The starting design was a 67-residue helical minibinder that lay against UPF0102 protein GX556_02505, from Fibrobacterota, mainly through its third helix, with the second helix also touching.

Target: MNSVGSSENKRQKGNRGEQTAVEHLLSGGYSIICRQYRSKTGEIDIVARDSDGTLVFIEVKSSAGNFCGSPLYRVTPQKQRKLARMALQYITEHKISGTPCRFDVIAVVGNKIDHLKNAFLV

Starting design: QRLEDLSPDERFARHMRAFRLFLERNPGSEDFRRLAETGAAQWNRDPAEYLRYYQFLAQALEILLQA

Backbone model:
């Protein structure tokens, strides 16, 4: 009597680094508004709300290997422009007004997290 | 001129120029026009609160306007 249960069809399609970042944010009191907010002009990995109400647009950078000496959380000017365009698009689409906002970068190396708040400040 | 060399009034003026340039290049962006107007009103009421709430929008616009 052989029973073949339905196989777990969950292939891990998500970025494991992104999932680790989500768990970090949740443990820090953030709420996740959406993940992988996309348009033809770019994408935002995570849109979240900090515990103080700030709307946070988050770039996740991850690596499986050892990481030594490199500023993993640096974001190229081209990527910064894409993030800025997408954040402005999100704000206008959702009619956000008067809400504090910021950009963050979360670097994930294996299971280690480095969370840089207020990335891209001049 | 570096941002850190600017007075609060000069920073506000620079940010409002970025809003104007963005709106000039994107004439259908009525939501952003309203955001710029709200920011100007906030500056008049409470400049410190303006810097807390609307600086992000100006920062994002300046990133997009870089050559």

The binder's Phe56 sat in a largely nonpolar pocket, while its Phe32, Ala60 and Leu61 gathered around Leu88 on a target helix. All structures and binding effects here are model predictions, and experiments might show otherwise. Each step made replacements in the template, the best design up to that point.

## Step 1: Position 32

Predicted binding fell after phenylalanine 32 was changed to aspartate. The ring, on the second helix, had rested against the target's Leu88 and Thr92, and the variant could not be placed reliably. A charge was probably unwelcome beside that leucine.

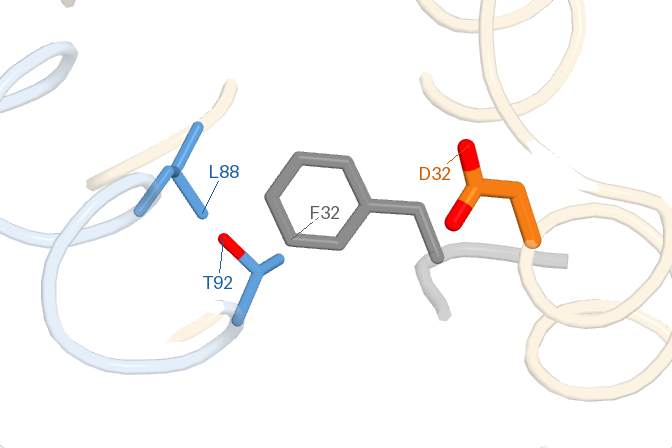
Phenylalanine 32 (gray) to aspartate (orange), overlaid on the earlier pose, with target Leu88 and Thr92 (blue). These views use one predicted model apiece and draw its polar contacts as dashes; the discussion ignores those that don't recur across predictions.

## Step 2: Position 56

Changing phenylalanine 56 to tryptophan made little difference to modelled binding, so phenylalanine stayed. Both rings met the target's Phe57, Ala87, Ile91 and strand residues Cys101 to Phe103. The pocket apparently accepted a larger aromatic without rewarding it.

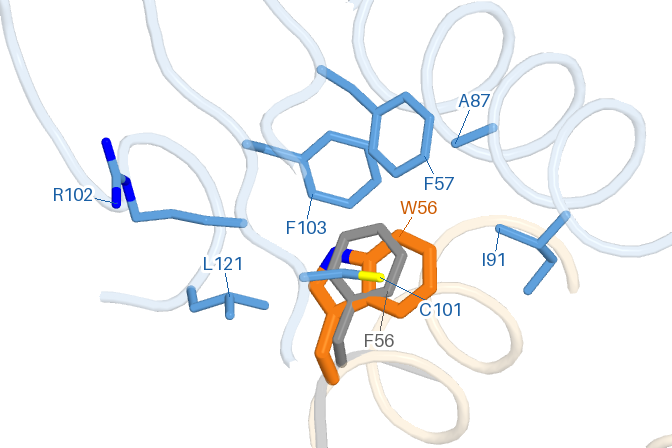
Phenylalanine 56 to tryptophan, among target Phe57, Ile91 and Phe103.

## Step 3: Position 31

With aspartate 31 changed to alanine, binding was expected to stay level, and the template was retained. Aspartate had leaned on the target's Thr92 from the second helix, whereas alanine only grazed it, suggesting that the acid contributed little.

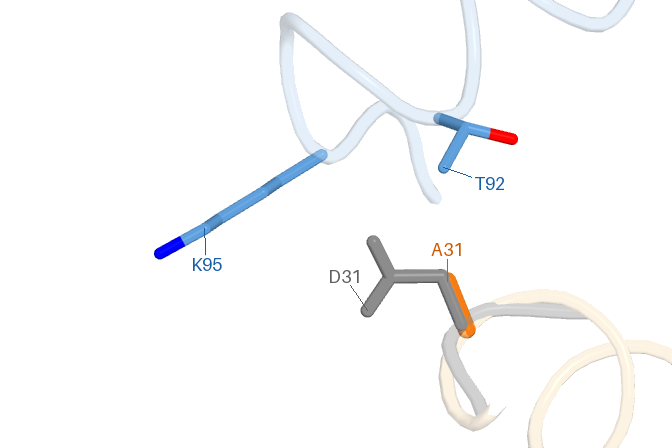
Aspartate 31 to alanine, near target Thr92 and Lys95.

## Step 4: Position 31

Changing aspartate 31 to phenylalanine gave a variant predicted to outperform the template, and it was carried forward. The ring reached beyond the target's Thr92 to Ile91 and Lys95, plausibly covering nonpolar surface that shorter side chains missed. Elsewhere, the binder's Leu57 gained contact with target Ile91.

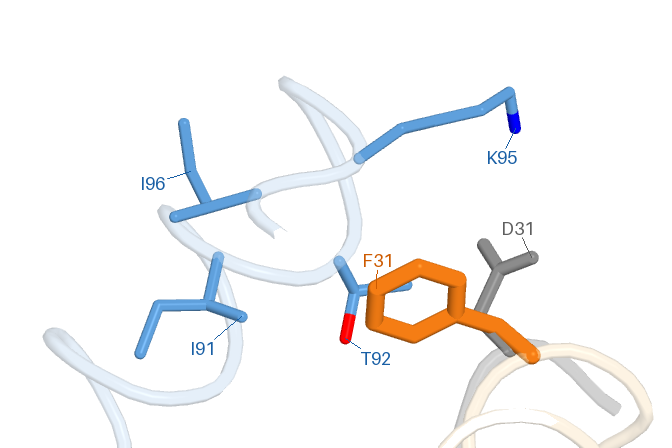
Aspartate 31 to phenylalanine, with target Ile91, Thr92, Lys95 and Ile96.

## Step 5: Position 60

Modelled engagement waned when alanine 60 became tyrosine. Alanine had tucked against the target's Leu88 from the third helix, and the variant had no dependable pose. The ring was probably too bulky for that space.

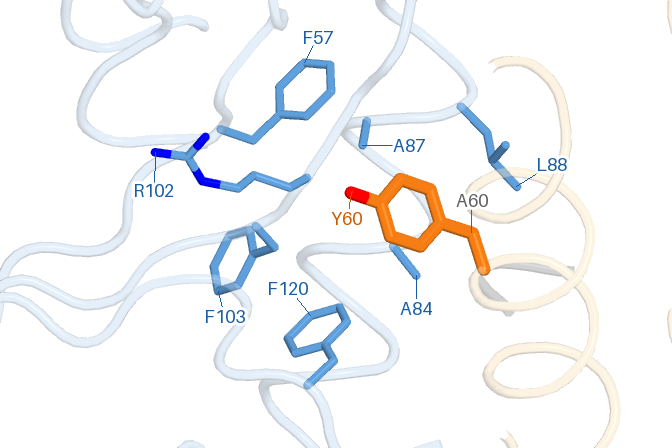
Alanine 60 to tyrosine, among target Ala84, Leu88 and Phe103.

## Step 6: Position 31

Predicted binding was essentially unchanged after phenylalanine 31 went to tyrosine. The ring kept its contacts with the target's Ile91, Thr92 and Lys95 and added a hydrogen bond to the Ile96 backbone. That bond may only have repaid the cost of shedding water. Phenylalanine remained.

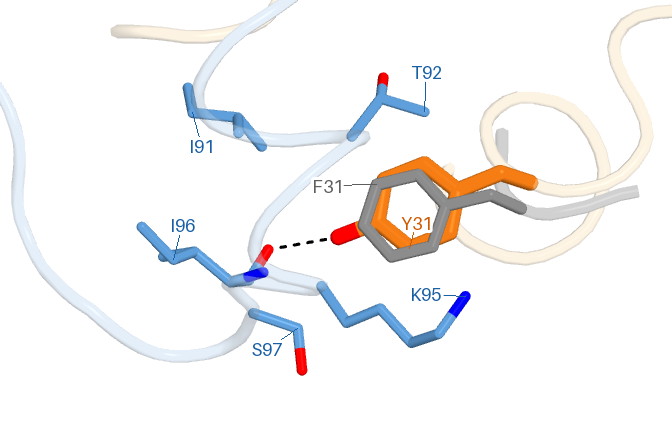
Phenylalanine 31 to tyrosine, beside target Ile91, Thr92, Lys95 and Ile96.

## Step 7: Positions 31 and 56

Changing phenylalanine 31 to methionine and phenylalanine 56 to isoleucine made computed binding far weaker. Both rings had touched the target's Ile91 and its surroundings, and without them no reliable pose emerged. Nonpolar character alone seemed insufficient, though either replacement could have been responsible.

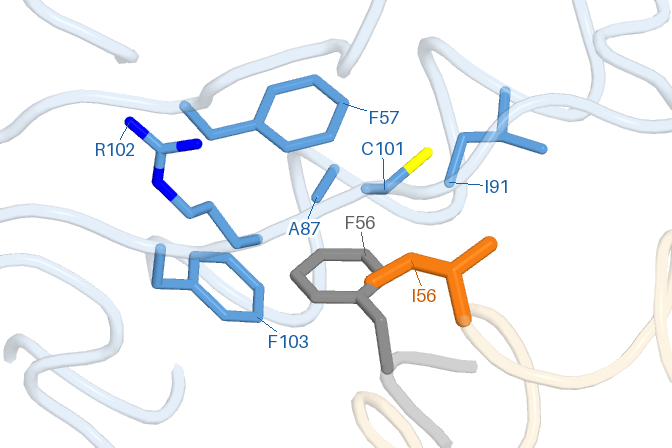
Phenylalanine 56 to isoleucine, among target Phe57, Ile91 and Phe103.

## Step 8: Position 53

With tyrosine 53 changed to arginine, binding was expected to increase greatly, and this variant became the template. On the third helix, tyrosine had lain along the target's loop from Gly98 to Pro100. Arginine still touched Gly98 and Pro100 and also hydrogen bonded to the Gly98 backbone, which likely suited its long, flexible donor side chain. The binder's Tyr54 and Phe31 also picked up target Gly98 and Ile96, respectively.

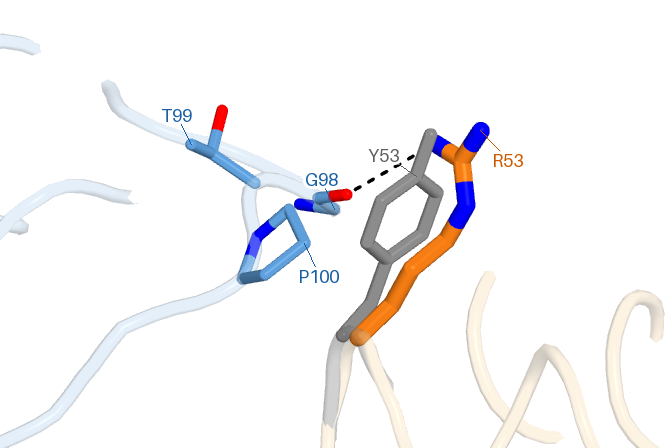
Tyrosine 53 to arginine, beside target Gly98, Thr99 and Pro100.

## Step 9: Positions 31 and 52

Changing phenylalanine 31 to isoleucine and arginine 52 to tyrosine left the template as much the better predicted binder. Isoleucine only skimmed the target's Ile91, Thr92 and Ile96, while position 52 kept touching target Pro100. The binder's Arg53 also lost its hydrogen bond. Poorer packing at position 31 is a plausible cause, but it was not isolated.

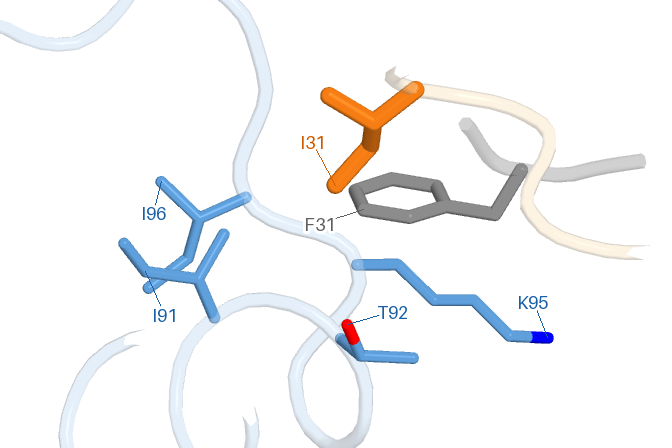
Phenylalanine 31 to isoleucine, with target Ile91, Thr92, Lys95 and Ile96.

## Step 10: Position 64

Modelled engagement dropped sharply when leucine 64 became tryptophan. From late in the third helix, leucine had spanned the target's Arg81, Ala84, Arg85 and Leu88. Tryptophan retained only Leu88, probably because its rigid rings could not nestle between the helical turns.

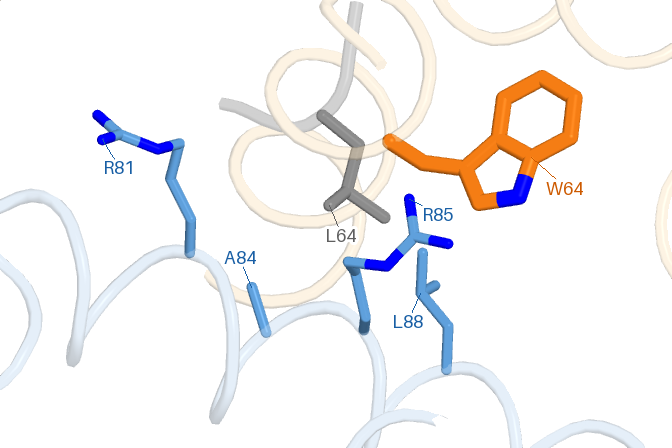
Leucine 64 to tryptophan, against target Arg81, Ala84, Arg85 and Leu88.

## Step 11: Position 61

Predicted binding declined after leucine 61 went to valine. Leucine had pressed on the target's Leu88 from the third helix, whereas valine scarcely reached it, and the binder's Phe31 lost target Lys95 and Ile96. Side-chain length appeared to matter.

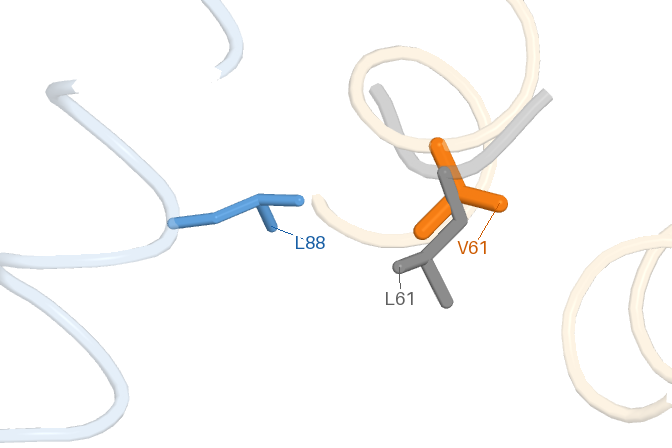
Leucine 61 to valine, beside target Leu88.

## Step 12: Position 59

Changing glutamine 59 to tyrosine made computed binding about the same, so glutamine stayed. This third-helix position kept the target's Leu121 and traded Val122 for Phe120, apparently an even exchange along the target's tail.

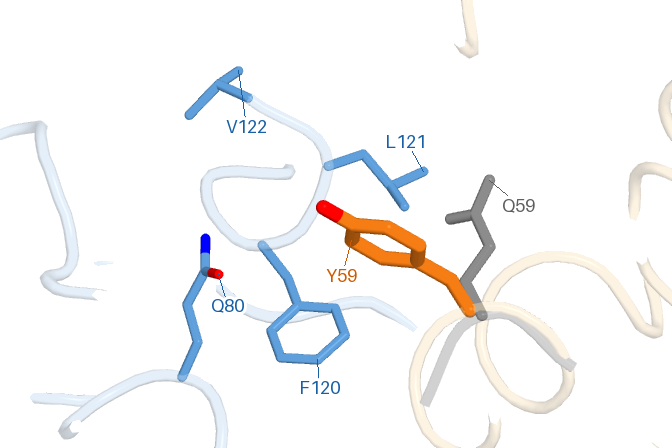
Glutamine 59 to tyrosine, near target Phe120, Leu121 and Val122.

## Step 13: Positions 53 and 54

With arginine 53 changed to tyrosine and tyrosine 54 to serine, binding was expected to decrease greatly. The new tyrosine touched the target's Ser97 and Gly98 without the backbone hydrogen bond, and serine gave up contact with Gly98. This agreed with step 8, although serine's share could not be separated.

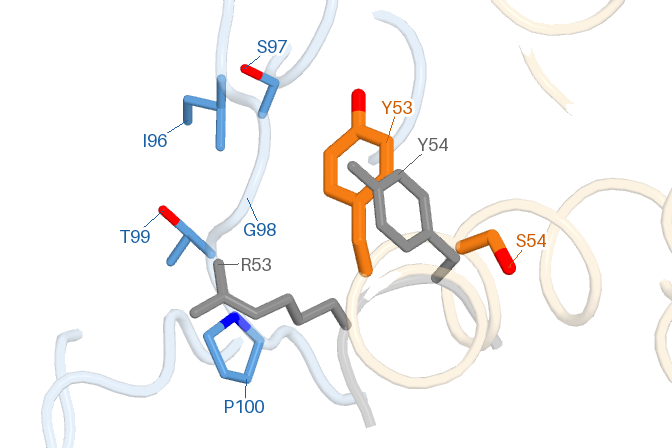
Arginine 53 to tyrosine and tyrosine 54 to serine, along target Ile96 to Pro100.

## Step 14: Positions 61 and 64

Changing leucine 61 to glutamate and leucine 64 to arginine left the template far ahead in predicted binding. Both leucines had covered the target's Leu88, and the variant found no convincing placement. Burying charges on this nonpolar patch was probably costly.

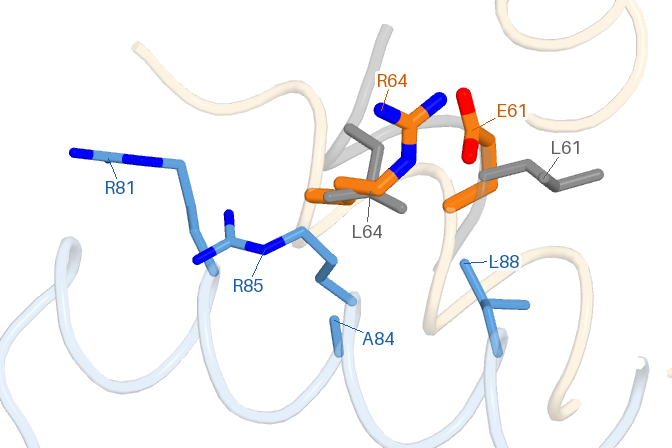
Leucine 61 to glutamate and leucine 64 to arginine, with target Arg81, Ala84, Arg85 and Leu88.

## Step 15: Positions 22 and 60

Modelled engagement strengthened when phenylalanine 22 became tyrosine and alanine 60 became valine, and both entered the template. On the first helix, tyrosine reached the target's Leu88, where phenylalanine had made no lasting contact. Valine kept target Ala84 and exchanged Leu88 for Phe103, perhaps filling a space too small for the earlier tyrosine. Neither replacement can take sole credit.

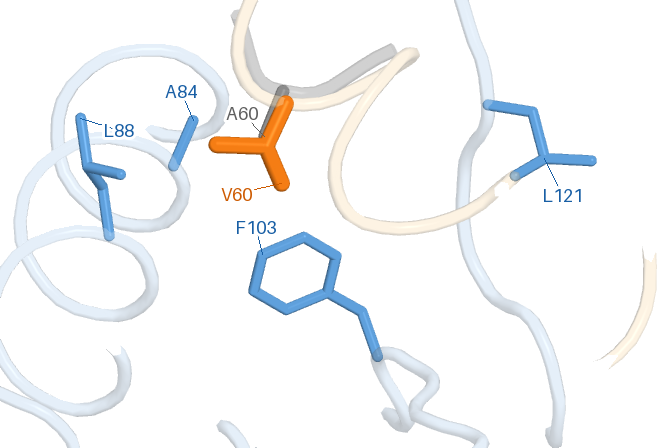
Alanine 60 to valine, among target Ala84, Leu88 and Phe103.

## Step 16: Position 67

Predicted binding fell steeply after alanine 67 went to glutamate. The binder's last residue had only brushed the target's Arg81, and now it packed there and formed a salt bridge with Arg85. However, the binder's Arg53 lost its hydrogen bond, and its Leu35 and Leu57 lost contacts too. Those distant losses may have outweighed the new charge pair.

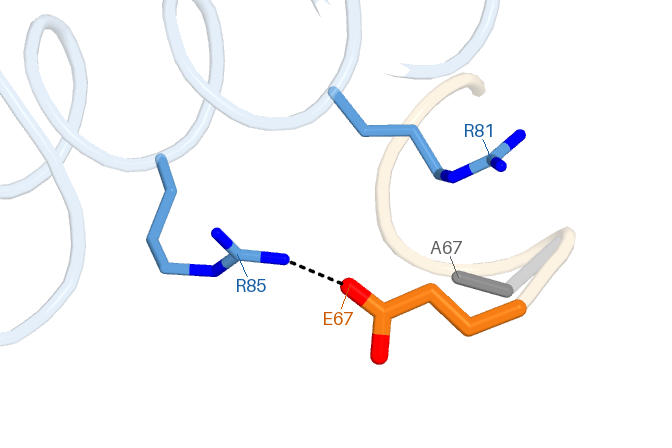
Alanine 67 to glutamate, near target Arg81 and Arg85.

## Step 17: Positions 35 and 67

Changing leucine 35 to glutamine together with alanine 67 to glutamate made little difference to computed binding, and neither was kept. On the second helix, leucine had rested on the target's Ser97. Glutamine added hydrogen bonds to that serine and the Ile96 backbone, while glutamate hardly met target Arg81. Glutamine seemed to offset the glutamate's penalty, but was not tried alone.

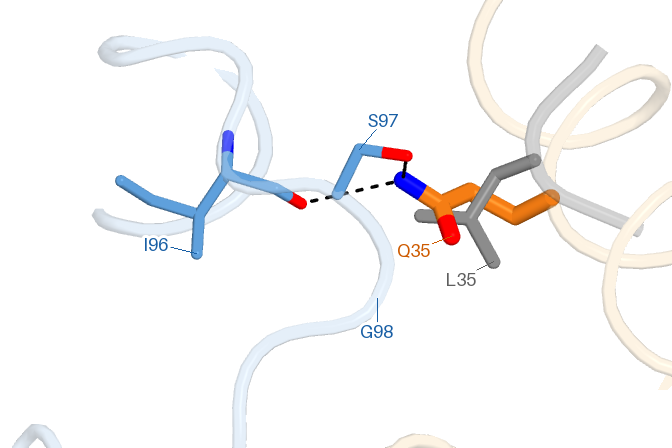
Leucine 35 to glutamine, beside target Ile96, Ser97 and Gly98.

## Step 18: Position 32

With phenylalanine 32 changed to valine, binding was expected to increase, and the replacement was kept. Valine only grazed the target's Leu88, where the ring had packed, and the binder's Leu57 lost target Ile91. The contacts do not explain this gain.

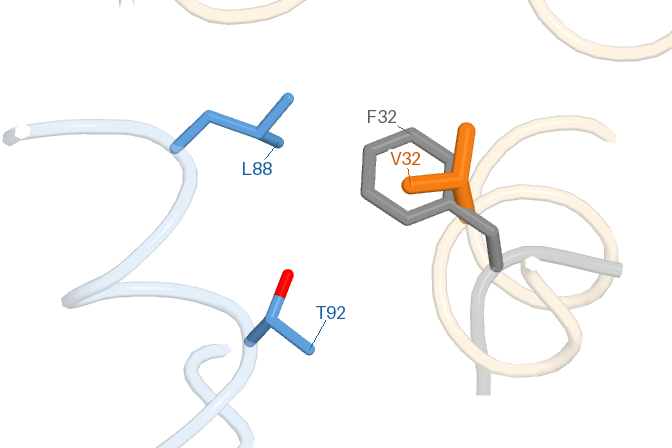
Phenylalanine 32 to valine, with target Leu88 and Thr92.

## What this target wants

The best design came from step 18 and was predicted to bind far better than the start. It differed by carrying Tyr22, Phe31, Val32, Arg53 and Val60.

Final design: QRLEDLSPDERFARHMRAFRLYLERNPGSEFVRRLAETGAAQWNRDPAEYLRRYQFLAQVLEILLQA

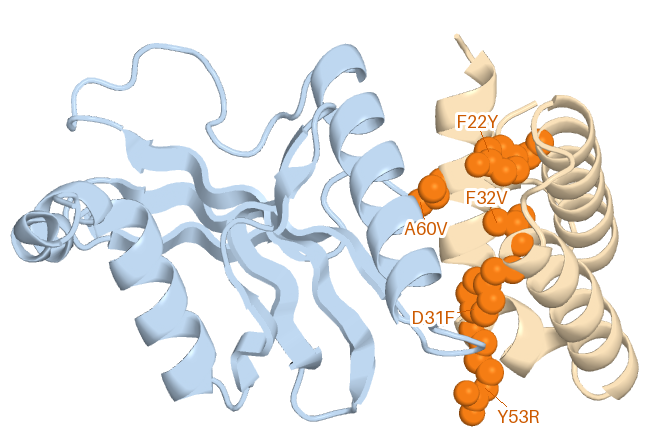
The final complex, with the target pale blue, the binder pale orange and side chains that differ from the start as orange spheres.

The predictions favor a nonpolar binder face with an aromatic ring at position 56, in the pocket by the target's Phe57 and Phe103, and phenylalanine or tyrosine at 31, over target Ile91 and Thr92. They favor leucines at 61 and 64 around target Leu88, and arginine at 53 to hydrogen bond with the backbone of target Gly98. The binder's Tyr22 and Val60 are supported as a pair, and valine is preferred at 32.

They argue against charges around the target's Leu88, bulky rings at binder positions 60 and 64, shortening 61 to valine, and glutamate at 67 on its own. An added hydrogen bond or salt bridge did not by itself guarantee better predicted binding.